# Changes to a minibinder against a YkgJ family cysteine cluster protein

The target was the YkgJ family cysteine cluster protein from Sphingomonas rhizophila.

Target sequence: MARDGSDLCLNCGLCCRGVLHGHGVVRDDEVGRLRERGLDVFESNGRVSFGLPCPRLGADLACEVYADRPDACARYRCGMLDEYLDGVIDLEQSAARLAEVERLLANVRAVTDSAMTIAGVRQRWRRGLADYLSGDPATAAEEQAAFLHITALCRYLDRYILSPLEQSIMRDLDHSLEPTPDPS

Starting binder sequence: MSQADKIIKVVEKKADVFEERAPKVFKKLKKKIKKYRKSKKKGSKKYKKDKKKVIHLIVELIDEARNNQ

Co-folded model of the target and the binder:
Amino acid sequence: MARDGSDLCLNCGLCCRGVLHGHGVVRDDEVGRLRERGLDVFESNGRVSFGLPCPRLGADLACEVYADRPDACARYRCGMLDEYLDGVIDLEQSAARLAEVERLLANVRAVTDSAMTIAGVRQRWRRGLADYLSGDPATAAEEQAAFLHITALCRYLDRYILSPLEQSIMRDLDHSLEPTPDPS
Amino acid sequence: MSQADKIIKVVEKKADVFEERAPKVFKKLKKKIKKYRKSKKKGSKKYKKDKKKVIHLIVELIDEARNNQ
């Protein structure tokens, strides 16, 4: 029997909850429609986007505007979905990956402000990472536990959940982002 | 070679991806890389500041490219 993406995605919700991304891209010809449907459309860095977590994700993890989704949502295929559709993993293996993401999210939530979105946590981590790589660890001591848990979440998403393109962006960069002595 | 120089080389090898996924941030980054390389070559006092600016833009670039699916 051919596999259907809905078998996996019906109870997933990671994209819509803002776990994978903090926003999605909006084409100029979508702006009016998406605002009418209740999405949080905004402009930042010369780009129009919609915010995540999505206000139109229902409590049952069903998209309330599914037939009229942003193009970004309709076209995005995470790496886990691709592997499921290709038969590389089954639903049980997919459920195990989701359980691990939930565990990693819980670890992050335990050490970060509960008022912060995951997107906000990732932005704070981004700045901390940049400071670390620059040799300026001004906040490293107080935030080492948070940094460790957020890194673990981000690495897991990069390897097992995000799209092949997103995984490929990180593949060669993982070695460059590892701590090494800076020859000065 | 410094860690920053290694990261810059990888980013430059992925230019097509970043031009597509995060063109505005990548344009800014290219300008800052030129400035960084000049201040590194001269041994300028600004070298450390230019390095920090480049690293921060690289992290921003990666984040933007991942979000623009």

All structures and outcomes here were predicted by computation, and none was confirmed by experiment.

Trial 1. Isoleucine in place of the binder's Asn67 lowered predicted affinity. At the end of helix 3, the asparagine had rested against the target's His21 and His23 and hydrogen-bonded to the backbone of Gly22. With isoleucine, the binder could not be placed reliably. An isoleucine side chain cannot hydrogen-bond, which may have cost the binder its hold on this polar edge of the site. The starting design remained the baseline.

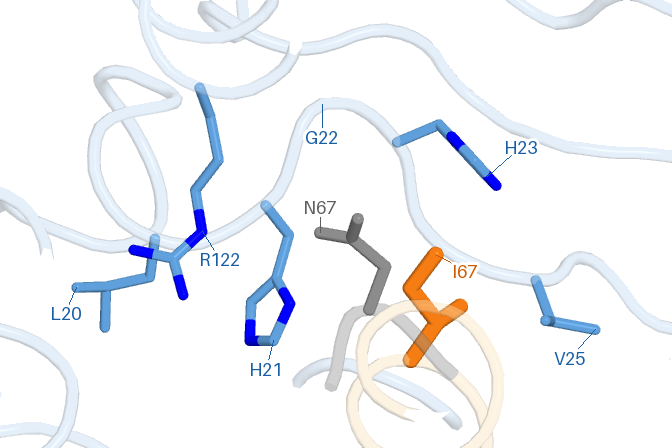
Isoleucine (orange) in place of the binder's Asn67 (gray), with target residues including His21, Gly22 and His23 in blue. The close-ups each come from a single predicted structure, whose polar contacts are dashed; the discussion ignores those that don't recur across predictions.

Trial 2. With alanine in place of Phe18, in the binder's helix 1, predicted affinity was lower. The ring had packed against the target's Ile169, and without it no dependable binding position emerged. A methyl group probably left that hydrophobic surface uncovered, so Phe18 stayed.

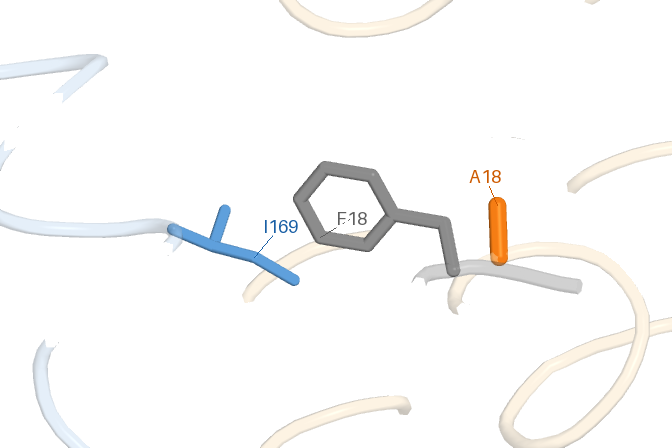
Alanine in place of the binder's Phe18, beside the target's Ile169.

Trial 3. Alanine in place of the binder's Ile7 gave lower predicted affinity. This helix 1 isoleucine had lain against the target's Leu133 and Ser176. The variant's placement was uncertain, suggesting that the start of the helix relied on more nonpolar bulk than alanine offered. The change was dropped.

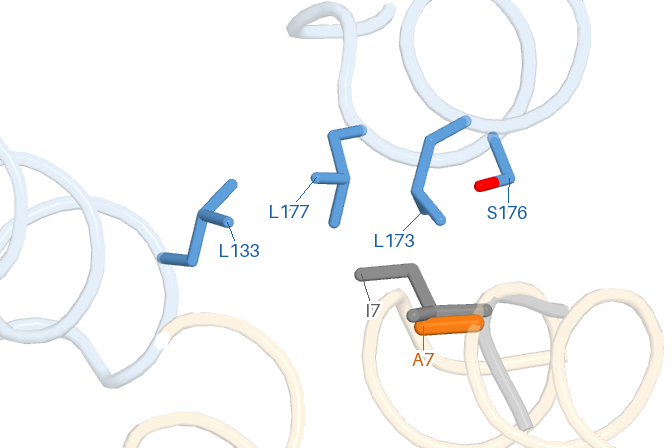
Alanine in place of the binder's Ile7, near the target's Leu133, Leu173, Ser176 and Leu177.

Trial 4. Tyrosine in place of Lys14, midway along the binder's helix 1, made predicted affinity much higher. The lysine had formed a salt bridge with the target's Asp172 and a hydrogen bond to the backbone of Ser168. Tyrosine kept that backbone bond, hydrogen-bonded to Ser168 and Asp172, and packed against Leu165, Ile169 and Asp172. Meanwhile the binder's Lys13 took over the salt bridge. A ring tipped with a hydroxyl seemed well suited to a patch where hydrophobic and polar residues lay side by side. This design became the baseline.

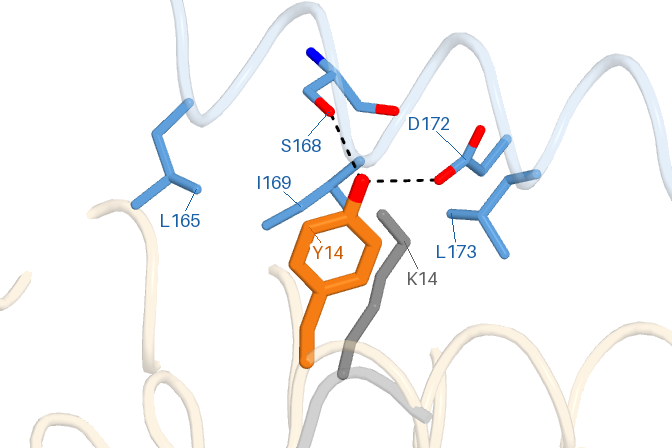
Tyrosine in place of the binder's Lys14, with the target's Leu165, Ser168, Ile169 and Asp172.

Trial 5. Predicted affinity was much lower with aspartate in place of the binder's Arg21. Late in helix 1, the arginine had only grazed the target's Arg47 and Leu165. The aspartate formed salt bridges with the target's Arg155 and Arg159, but with the binder docked differently. Reversing the charge may have favored this other arrangement, whose new salt bridges apparently did not make up for leaving the old one. Arg21 was retained.

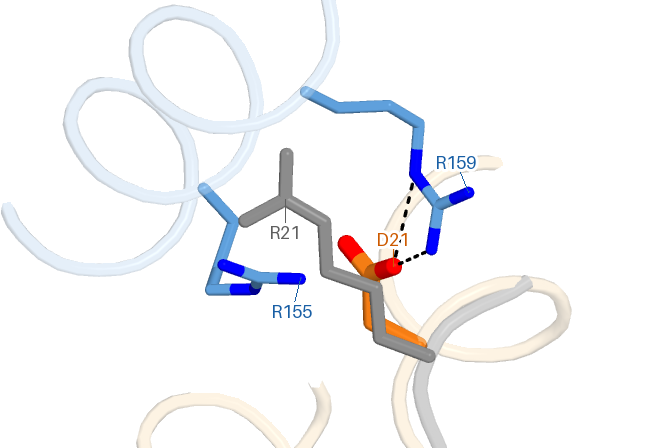
Aspartate in place of the binder's Arg21, with the target's Arg155 and Arg159 and the old binder laid onto the new pose.

Trial 6. Arginine in place of Lys13, in the binder's helix 1, left predicted affinity essentially unchanged. Either side chain formed a salt bridge with the target's Asp172, so the two positive groups appeared interchangeable. Contacts elsewhere were both gained and lost, with no evident net effect. The baseline kept its lysine.

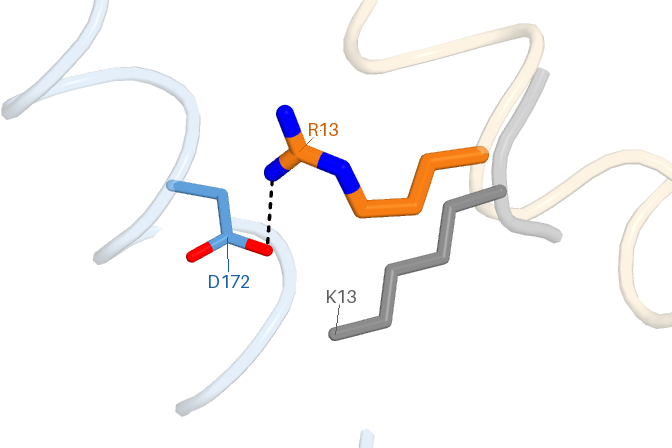
Arginine in place of the binder's Lys13, beside the target's Asp172.

Trial 7. With asparagine in place of the binder's Ile7, predicted affinity was lower. In this baseline the isoleucine packed against the target's Leu177, whereas asparagine hydrogen-bonded to Ser176. Hydrogen bonds from the binder's Gln3 to the target's Leu177 backbone and from its Tyr14 to the target's Ser168 also disappeared. Together with the alanine result, this suggested a need for a sizeable hydrophobic side chain that a polar contact could not meet. Ile7 stayed.

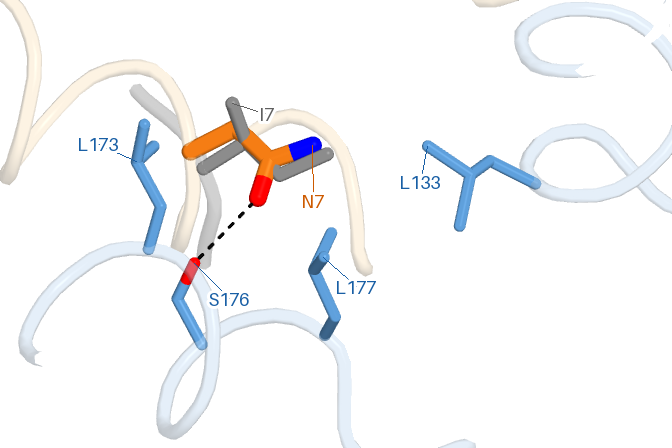
Asparagine in place of the binder's Ile7, near the target's Leu133, Ser176 and Leu177.

Trial 8. Valine in place of Ile55, in the binder's helix 3, made no appreciable difference to predicted affinity. Isoleucine had touched the target's Ala130 and Leu133, while the shorter valine reached only Ala130. The contact with Leu133 from this position therefore seemed to contribute little. The change was not carried forward.

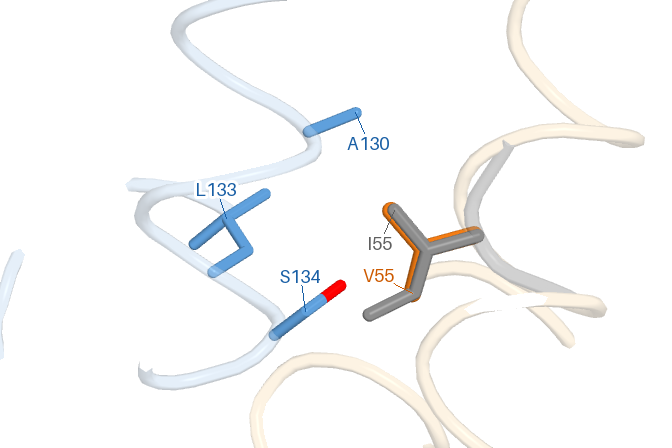
Valine in place of the binder's Ile55, with the target's Ala130, Leu133 and Ser134.

Trial 9. Asparagine in place of the binder's Tyr14 left predicted affinity far lower. Tyrosine had combined packing on the target's Leu165 and Ile169 with hydrogen bonds to Ser168 and Asp172, and the variant had no well-defined binding position. Although asparagine can hydrogen-bond, it probably lacked both the reach of lysine or tyrosine and the ring's broad surface. The baseline stood.

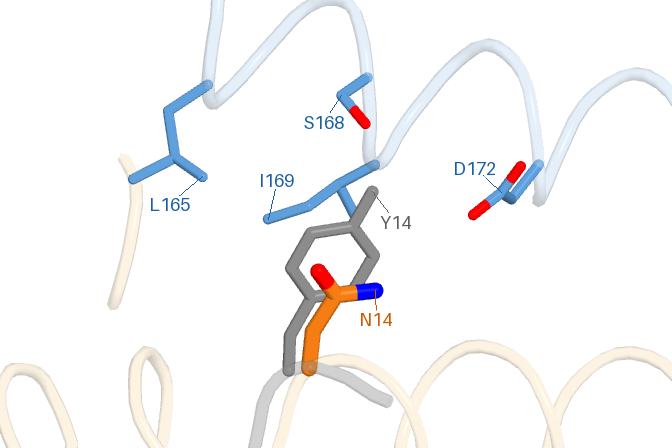
Asparagine in place of the binder's Tyr14, with the target's Leu165, Ser168, Ile169 and Asp172.

Trial 10. Isoleucine in place of Val10, in the binder's helix 1, brought much lower predicted affinity. Both residues packed against the target's Asp172 and Leu173, so their own contacts did not explain the result. Elsewhere, the binder's Ile7 shifted from the target's Leu177 to Leu133 and Leu173, its Gln3 and His56 lost hydrogen bonds, and its Asp63 gained a salt bridge. The extra carbon may have nudged the helix out of a close fit. Valine was kept.

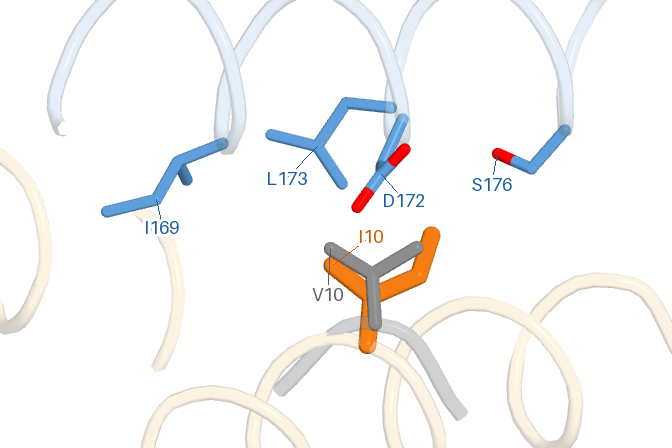
Isoleucine in place of the binder's Val10, near the target's Ile169, Asp172, Leu173 and Ser176.

Trial 11. Phenylalanine in place of Val59, in the binder's helix 3, gave higher predicted affinity. In the baseline, valine had packed only against the target's Arg126. The ring reached Leu129, Ala130, Leu133 and Leu173, and the binder's Ile7 also gained contact with Leu173. The larger side chain probably filled a hydrophobic hollow between target helices that valine had left partly empty. This became the new baseline.

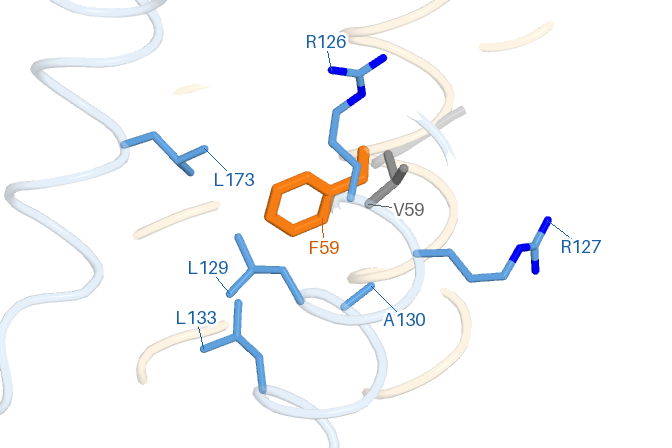
Phenylalanine in place of the binder's Val59, with the target's Arg126, Leu129, Ala130, Leu133 and Leu173.

Trial 12. Predicted affinity stayed about the same with isoleucine in place of Val17, in the binder's helix 1. Each packed against the target's Leu165. There was apparently room for the extra carbon but nothing new for it to touch, and the baseline kept valine.

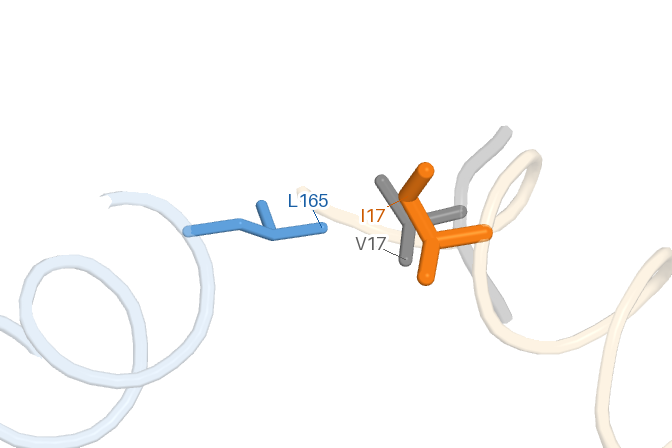
Isoleucine in place of the binder's Val17, beside the target's Leu165.

Trial 13. Glycine in place of the binder's Ser2 had no clear effect on predicted affinity. Neither residue, in the loop ahead of helix 1, made lasting contact with the target, which probably accounted for the tolerance. The serine remained.

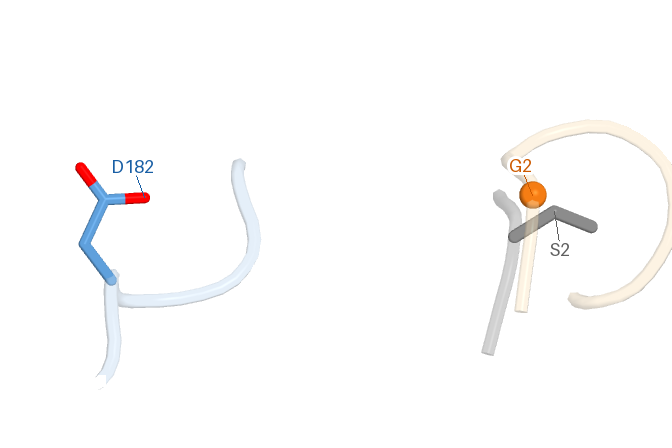
Glycine in place of the binder's Ser2, with the target's Asp182.

Trial 14. With glutamate in place of the binder's Tyr14, predicted affinity was far lower. Tyrosine had packed and hydrogen-bonded along the target helix from Leu165 to Asp172, whereas the variant could not be docked with any certainty. Like asparagine, glutamate offered little nonpolar surface, and its charge may also have been repelled by the target's Asp172, which the original lysine had paired with. Tyr14 stayed.

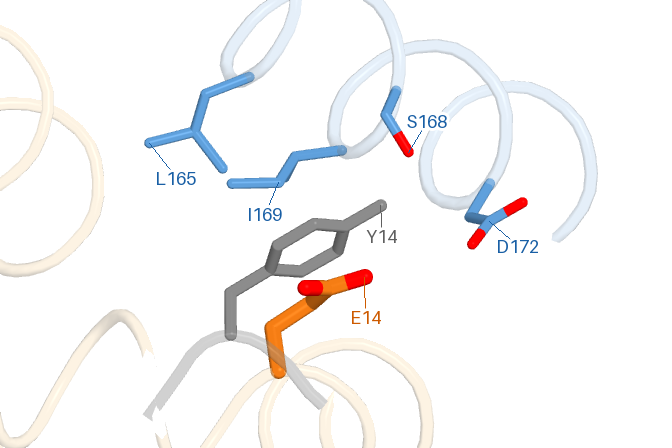
Glutamate in place of the binder's Tyr14, with the target's Leu165, Ser168, Ile169 and Asp172.

Trial 15. Phenylalanine in place of Arg66, late in the binder's helix 3, raised predicted affinity. The arginine had formed salt bridges with the target's Asp158 and Glu166 and packed against Glu166 and Met170, but it also lay near the like charges of Arg122 and Arg126. Phenylalanine packed against the target's Leu162, Glu166, Ile169 and Met170, and its backbone hydrogen-bonded to His21. The binder's Phe18 regained contact with the target's Ile169, while its Gln69 stopped packing on Glu166. Better hydrophobic burial and relief from repulsion probably outweighed the lost salt bridges. The change was kept.

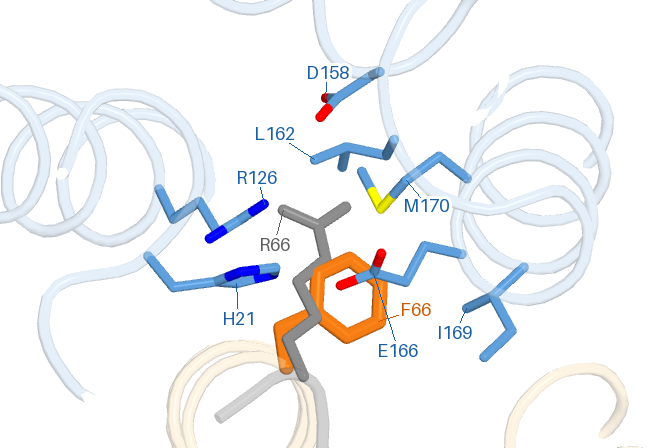
Phenylalanine in place of the binder's Arg66, with target residues including His21, Arg126, Leu162, Glu166, Ile169 and Met170.

The best design overall carried Tyr14, Phe59 and Phe66. Its predicted affinity was much higher than that of the starting design, and its interface was modelled with confidence.

Final binder sequence: MSQADKIIKVVEKYADVFEERAPKVFKKLKKKIKKYRKSKKKGSKKYKKDKKKVIHLIFELIDEAFNNQ

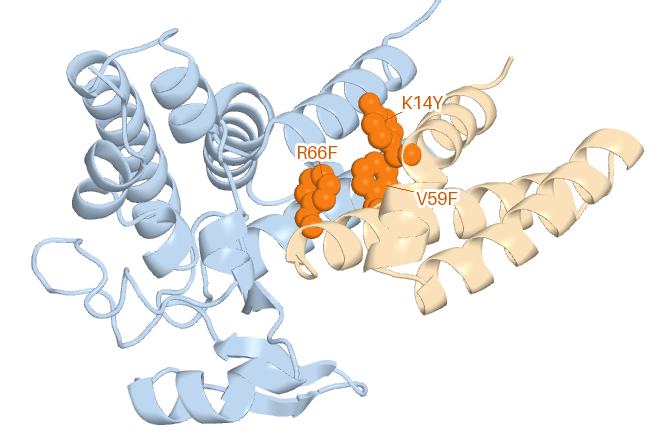
The whole final complex, with the target in pale blue, the binder in pale orange and the side chains that differ from the start as orange spheres.

For this target, the predictions favored aromatic side chains over the hydrophobic surfaces of its helices. Binder position 14 did best with tyrosine, which could cover the target's Leu165 and Ile169 while hydrogen-bonding to Ser168 and Asp172. Phenylalanine suited position 59, against the target's Leu129, Ala130, Leu133 and Leu173, and position 66, against Leu162, Ile169 and Met170. The binder's Ile7 and Phe18 supplied further hydrophobic bulk, Val10 appeared to be a close fit, and Asn67 provided a hydrogen bond at the polar edge. Conservative changes at binder positions 2, 13, 17 and 55 were tolerated.

The predictions argued against alanine at binder positions 7 and 18, asparagine at 7 and 14, glutamate at 14, aspartate at 21, and isoleucine at 10 and 67. A new salt bridge or hydrogen bond was not enough when it came at the expense of packing or of the binder's position on the target.